# Mutational analysis of a minibinder against a YceI-like domain

The surface covered by the binder centers on a ridge of hydrophobic side chains, where a short loop joins neighboring strands. Beside it lie a short helix and another loop, both carrying basic residues. The target is a lipid/polyisoprenoid-binding YceI-like domain-containing protein from Actinomycetes, and the binder is a helical miniprotein of 79 residues. All structures and outcomes described here are model predictions, and none comes from experiment.

Target sequence: MTSPMESVPQLSTLAGSWTLDPSRTSITFHTKGLWIFGVTGSFHTVEGTATVGDDGGITGRLVVDATSLNTKNGKRDEHLRSADFFDVQKYPTIVFTAAGARPADPGHVHLDGDLTVHGQTRPLTVPAEVVATDDTATVSAELLLDRSNWGMTYTKKGSRLATRVVINAVFVKS

Starting binder: SYEEEIEELEKEYKMLAKNAKSSGNEEKVEKLGKKFEKLFDKLEEEGEEELKKKLQKIFKKFMKHFMDDDEFKWFFGND

The two are predicted to dock like this:
Amino acid sequence: MTSPMESVPQLSTLAGSWTLDPSRTSITFHTKGLWIFGVTGSFHTVEGTATVGDDGGITGRLVVDATSLNTKNGKRDEHLRSADFFDVQKYPTIVFTAAGARPADPGHVHLDGDLTVHGQTRPLTVPAEVVATDDTATVSAELLLDRSNWGMTYTKKGSRLATRVVINAVFVKS
Amino acid sequence: SYEEEIEELEKEYKMLAKNAKSSGNEEKVEKLGKKFEKLFDKLEEEGEEELKKKLQKIFKKFMKHFMDDDEFKWFFGND
């Protein structure tokens, strides 16, 4: 029997070690610039790991390449890489570490951890959906983040602080 | 009406463009940009797609008066 039987899997059924597959993982962000024009961008991931204990406890780490930032506009990307924003020469990675997880609705968890961006670390709880098969788990999340919490306070020319971040991370059981 | 609000914003930017042009006008440009933002958000929330497009067209003309050529091309993809 390889499919769910109409029940939500408990986290303990995912016990083991998991490794991120960067090639199947996506991180996009959505905000606005020039007051009324949408800005969509992406980052590549570097690596990630997660460990699920027999009790369902989760720890993990996801490393994002901040230098891979791409909004499909060269001048904008240069500005976003600068000290006004991500300052990627000084802070080339974005890192999320999960210290624990709490089950929520069926198929959903709250990942309790810390997000480091722009050299500043802030606690962050990530509500995520987990869909797993025998050896693959997809973790999906959507967050609304205020970048000023990580010291990125540039707002000239109508650039918004609020940023919607969409994560689809694929992990493969080690 | 939203059409009247769009017309008022168009009049306001044209008046701003006619007066004195200097970098000291940044506060006025910012304030007017926020007015466009407020109206755009209302139109988006209400699904007024044609009025959104009209407002964006007018806003692009507004920005052309107050951005240098390179900055405008980069923001609007204009080749």

Each step mutates the best binder so far, called the reference, and is compared with it.

## The ridge and its charged border

Step 1 changes binder Glu37 to Asn, Gln56 to Leu, Asp70 to Ile and Phe75 to Met. Glu37 lies against target Trp35 and forms a salt bridge with Arg160. Gln56 contacts target Ile36 and Phe37, Asp70 grazes target Lys75, and Phe75 rests on target Leu34. The set is predicted to impair binding. No reliable complex emerges, and although the lost salt bridge may contribute, the four effects cannot be separated.

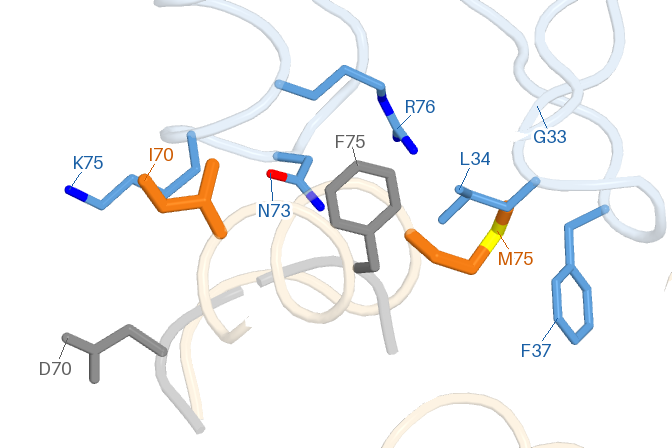
Phe75 to Met and Asp70 to Ile near target Leu34 and Lys75, with old side chains in gray, new ones in orange and target residues in blue. Throughout, dashed lines are the polar contacts of just the one model drawn; a bond that most other predictions lack is treated as absent in the text.

In step 2, binder Phe40, which meets target Ile36 from helix 2, goes to Ile. This is computed to be unfavorable, and the binder's placement becomes uncertain. A side chain branched close to the backbone may fit poorly here.

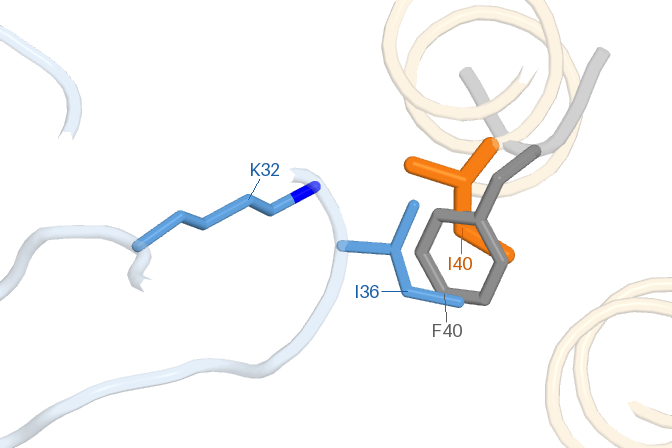
Phe40 to Ile beside target Lys32 and Ile36.

Step 3 takes binder Phe75, the helix 4 ring against target Leu34, to Tyr. The mutation is predicted to be neutral and is not kept. Tyr preserves the contact, suggesting room for a hydroxyl, while binder Glu30 gains a hydrogen bond to the target's Lys157 backbone.

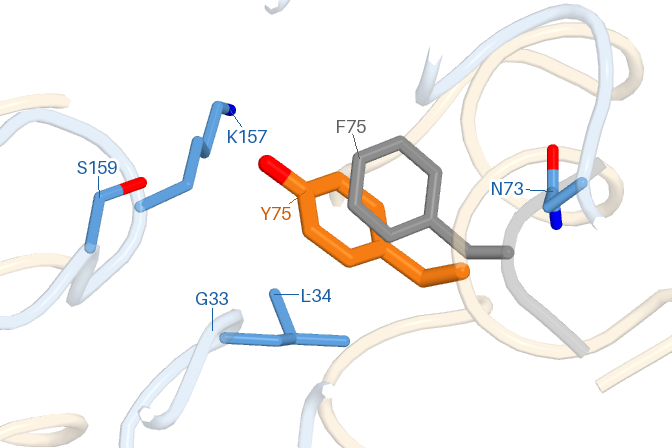
Phe75 to Tyr near target Gly33 and Leu34.

Step 4 combines binder Glu37 to Asp, Phe40 to His, Phe59 to Met and Phe76 to Tyr. Glu37 pairs with target Arg160, and the three rings cover the ridge: Phe40 at Ile36, Phe59 from Leu34 through Phe37, and Phe76 at Leu34 and Phe37. The modelled interface deteriorates, leaving no dependable arrangement. A shorter acid and altered hydrophobic packing are both possible causes.

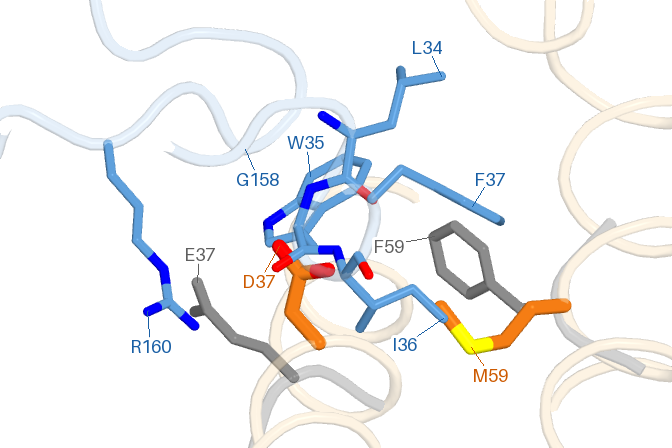
Glu37 to Asp and Phe59 to Met, superimposed on the reference pose near target Trp35, Ile36 and Arg160.

Step 5 changes binder Glu37 to Tyr alone, at its contact with target Trp35 and Arg160. This is predicted to be deleterious, and the model cannot place the binder confidently. An aromatic ring apparently cannot stand in for a carboxylate that reaches the arginine.

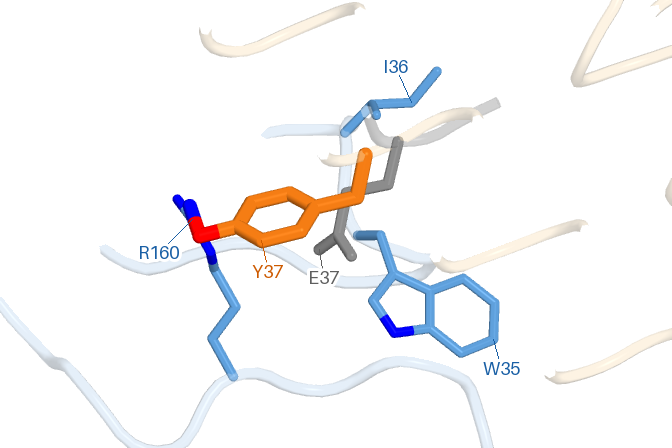
Glu37 to Tyr beside target Trp35 and Arg160.

## The binder's C-terminal segment and helix 2

Step 6 turns to the loop before helix 4, changing binder Met67, a neighbor of target Leu34, to Leu. The mutation is predicted to improve binding and enters the reference. Leu retains Leu34 and also reaches target Lys157, so its compact branched shape may fit better between them. Elsewhere, binder Phe40 gains contact with target Lys32, Asp70 settles against target Lys75, and Trp74 adds a backbone hydrogen bond with target Arg76.

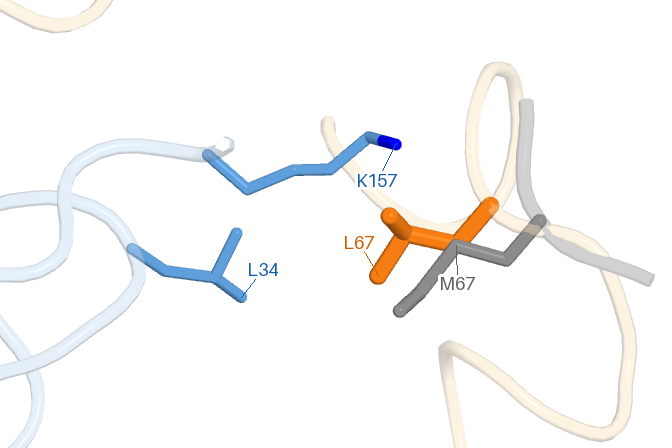
Met67 to Leu with target Leu34 and Lys157.

The binder's terminal Asp79 touches target Asn73 and hydrogen-bonds to the backbone of Gly74. Step 7 mutates it to Gln, which is computed to be unfavorable. Gln holds no lasting contact, perhaps because a short, charged acceptor better suits the start of the target's helix.

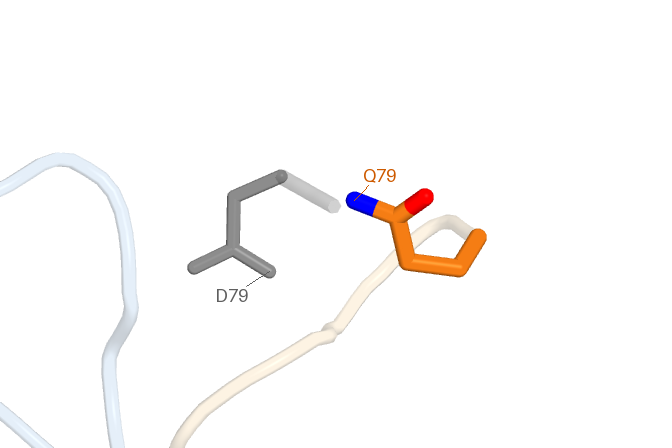
Asp79 to Gln, with the earlier binder superimposed on the new pose and no target residue close enough to draw.

Step 8 introduces binder Phe36 to Tyr, Glu37 to Arg, Phe40 to Tyr and Phe59 to Ile. All three phenylalanines touch target Ile36, among other contacts, and Glu37 bridges to target Arg160. The combination is predicted to impair binding severely, with no credible complex. Repulsion between the two arginines is plausible, but is not tested alone.

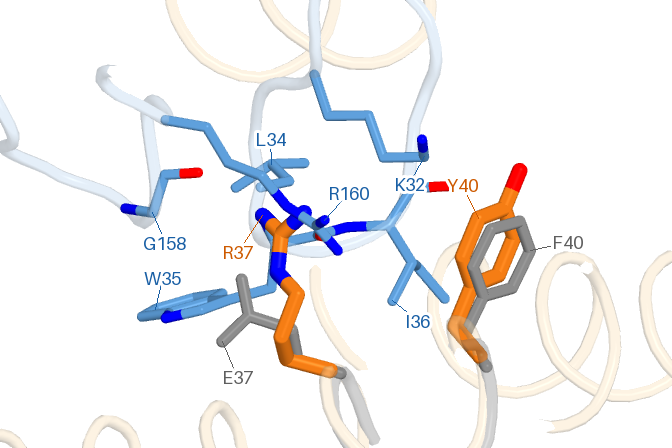
Glu37 to Arg and Phe40 to Tyr, overlaid on the reference pose near target Lys32, Ile36 and Arg160.

Step 9 changes binder Trp74 to Glu in helix 4. The tryptophan lies against target Arg76 and His79, hydrogen-bonds to His79, and makes backbone hydrogen bonds with Asn73 and Arg76. The modelled interface improves greatly, and this variant becomes the reference. Glu preserves all these interactions and adds contact with target Lys75. Its negative charge probably complements this basic helix better than a bulky indole does.

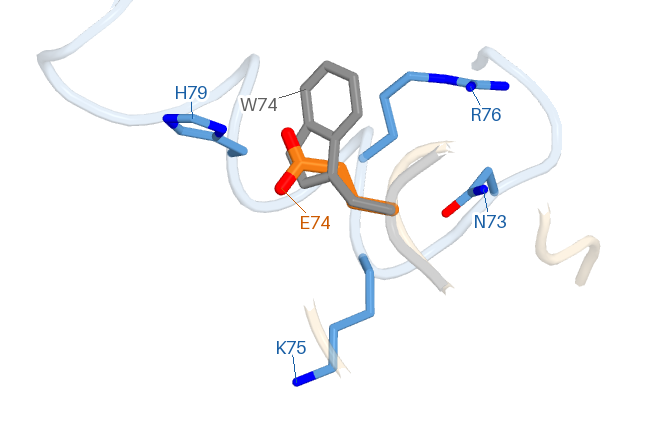
Trp74 to Glu among target Asn73, Lys75, Arg76 and His79.

## The central helices and the periphery

Step 10 combines binder Phe40 to Ser, Gln56 to Glu, Phe59 to Leu and Phe66 to Tyr. Phe40 touches target Lys32 and Ile36, while Phe59 spans the ridge. Gln56 lies on target Ile36 and Phe37 and hydrogen-bonds to the Ile36 backbone; Phe66 has no persistent partner. The set is predicted to be beneficial, and all four are carried forward. Ser40 keeps only Ile36, Glu56 and Leu59 keep Ile36 and Phe37, the hydrogen bond disappears, and Tyr66 stays uninvolved. These reduced contacts do not explain the gain, and no single mutation can be credited. In this combination, at least, neither position 40 nor 59 needs a ring.

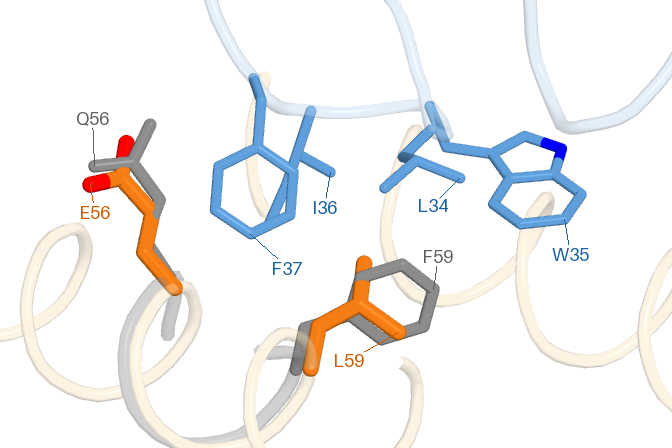
Phe59 to Leu and Gln56 to Glu along target Leu34, Trp35, Ile36 and Phe37.

In step 11, binder Gly33, which only brushes target Trp35 from helix 2, goes to Asp. This is predicted to be deleterious. Yet Asp contacts and hydrogen-bonds to Trp35, and binder Lys34 now touches it too. The cost of partly burying a charge may outweigh these additions.

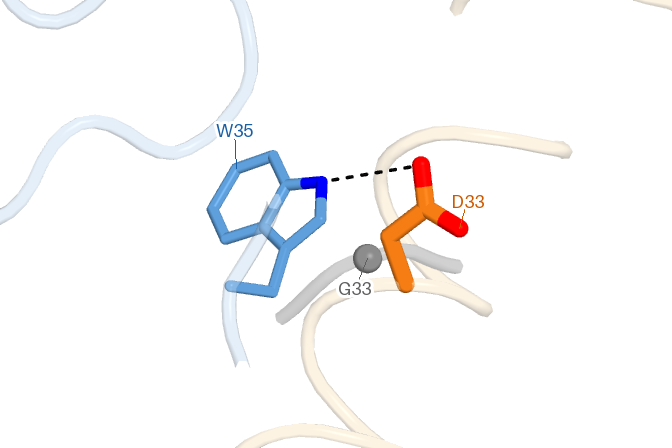
Gly33 to Asp beside target Trp35.

Step 12 shortens binder Glu30, also against target Trp35, to Asp. Predicted binding is essentially unchanged, and the reference stands. The contact survives, suggesting that the extra length matters little.

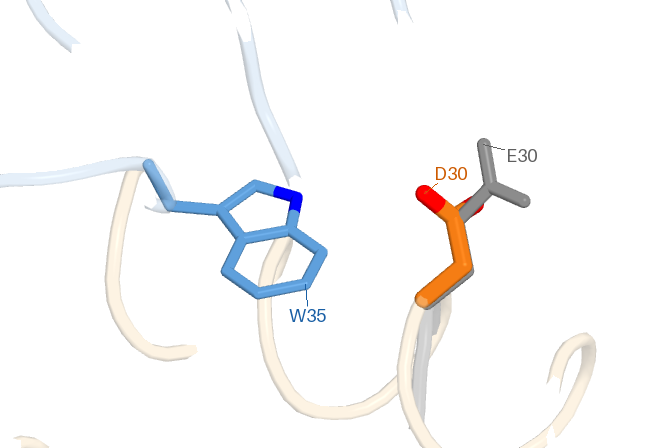
Glu30 to Asp beside target Trp35.

Step 13 changes binder Glu5 to Gln in helix 1, where it has no stable target contact. The mutation is computed to be neutral and is left behind. Gln likewise stays clear of the target, which probably explains the result.

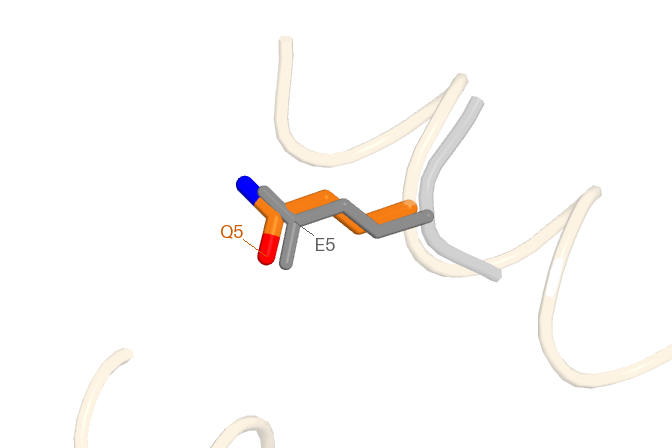
Glu5 to Gln, with no target residue near enough to show.

Binder Glu49 in helix 3 also lacks a steady partner, and step 14 mutates it to Val. The modelled interface is about as good as before, so Glu stays. Val makes no lasting contact, and a new hydrogen bond from binder Lys52 to the target's Ile36 backbone brings no evident benefit.

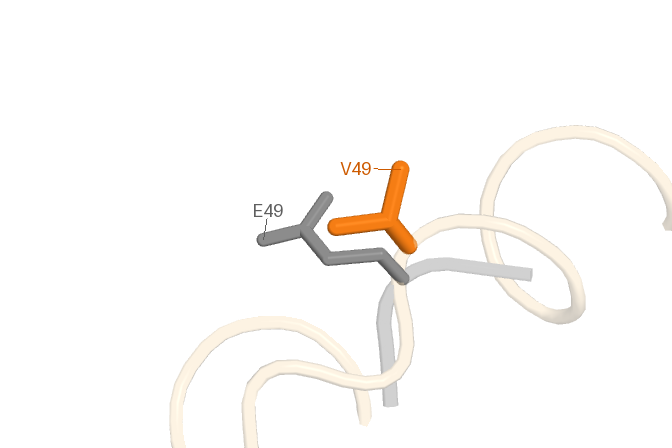
Glu49 to Val, with no target residue within drawing range.

## Helices 3 and 4 against the ridge and its flanks

Step 15 changes binder Leu55 to Phe, Leu67 to Ile, Asp70 to Gln and Phe75 to Leu. Leu55 grazes target Ile36, Leu67 contacts target Leu34 and Lys157, Asp70 now forms a salt bridge with target Lys75, and Phe75 covers target Gly33 and Leu34. The set is computed to be strongly unfavorable, and no trustworthy pose remains. Losing the charge pair while reshaping the packing around Leu34 may be responsible.

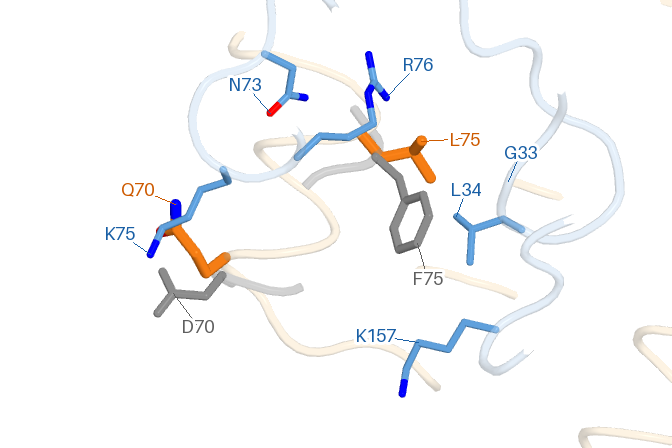
Phe75 to Leu and Asp70 to Gln, superimposed on the reference pose near target Leu34 and Lys75.

Step 16 brings binder Glu37 to Leu, Glu56 to Asp, Lys73 to Leu and Phe75 to Gly. The original residues respectively pair with target Arg160, lie on Ile36 and Phe37, make a backbone hydrogen bond with Asn73, and cover Gly33 and Leu34. The modelled interface deteriorates sharply, and the binder cannot be reliably placed. Removing both a salt bridge and an aromatic contact is a likely, though unseparated, cause.

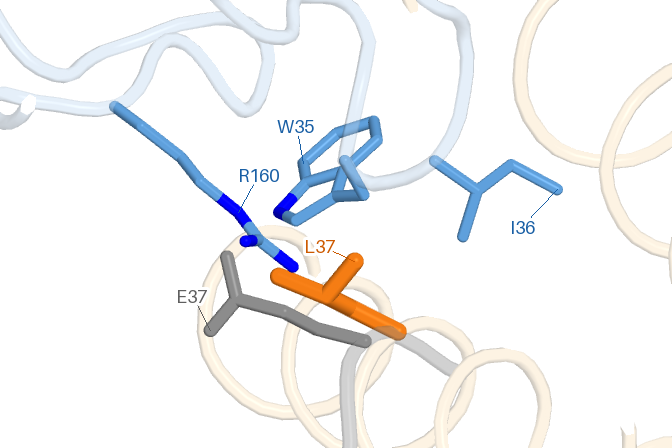
Glu37 to Leu near target Trp35, Ile36 and Arg160.

Step 17 combines binder Lys52 to Pro, Leu55 to Phe, Glu56 to Gln and Glu71 to Met. Lys52 sits near the like-charged target Lys32, Leu55 grazes target Ile36, Glu56 contacts target Ile36 and Phe37, and Glu71 bridges to target Lys157. Together they are predicted to be highly deleterious. Pro52 and Gln56 hold no steady contact, Phe55 remains marginal, and Met71 trades the salt bridge for packing on target Leu34 and Lys157. Gains elsewhere, including a salt bridge from binder Asp41 to target Lys32, do not compensate. Proline may also distort helix 3.

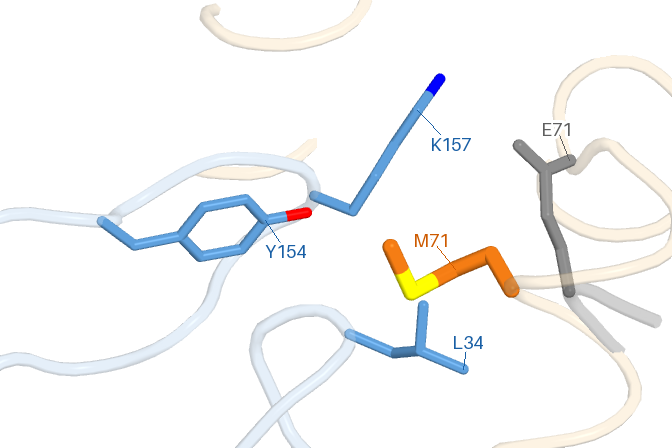
Glu71 to Met near target Leu34, Tyr154 and Lys157.

Step 18 changes binder Lys73, which makes a backbone hydrogen bond with target Asn73, to Val. This is predicted to be neutral and is not adopted. Val adds contact with target Lys75 and keeps the bond, which presumably depends little on the side chain.

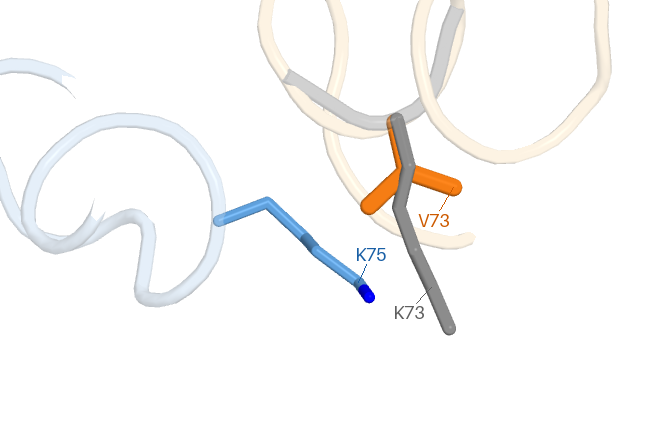
Lys73 to Val beside target Lys75.

## The interface as a whole

The best design is the one from step 10, carrying Phe40 to Ser, Gln56 to Glu, Phe59 to Leu, Phe66 to Tyr, Met67 to Leu and Trp74 to Glu. Its interface is confidently modelled, and it is predicted to bind far better than the starting binder.

Final binder: SYEEEIEELEKEYKMLAKNAKSSGNEEKVEKLGKKFEKLSDKLEEEGEEELKKKLEKILKKFMKHYLDDDEFKEFFGND

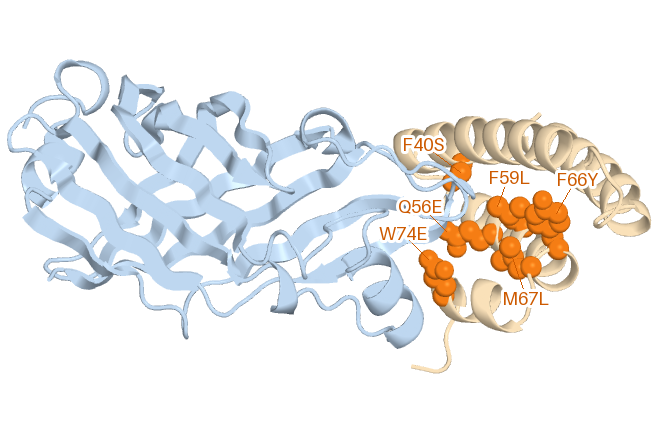
The final complex, with the target in pale blue, the binder in pale orange and side chains that differ from the start as orange spheres.

The predictions favor a hydrophobic center bordered by acids. The target's ridge, Leu34 through Phe37, is covered by binder Leu59, Met63, Leu67, Phe75 and Phe76. Leu is preferred to Met at position 67, and Tyr is tolerated at 75. Binder Ser40 and Glu56 also meet the ridge, although their support comes only from a combined mutation.

At the border, the clearest preferences are for binder Glu74 against the target's basic helix, Glu37 against target Arg160 and, as tested on an earlier reference, Asp at the binder's end. Binder Asp41, Glu44, Asp70 and Glu71 form further salt bridges with target Arg160, Lys32, Lys75 and Lys157, respectively, but none is tested alone. Binder positions 5, 30, 49 and 73 tolerate the substitutions tried. The predictions argue against replacing Glu37, placing Asp at binder position 33 or Ile at 40, and, less certainly, putting proline in helix 3 or stripping acids from helix 4.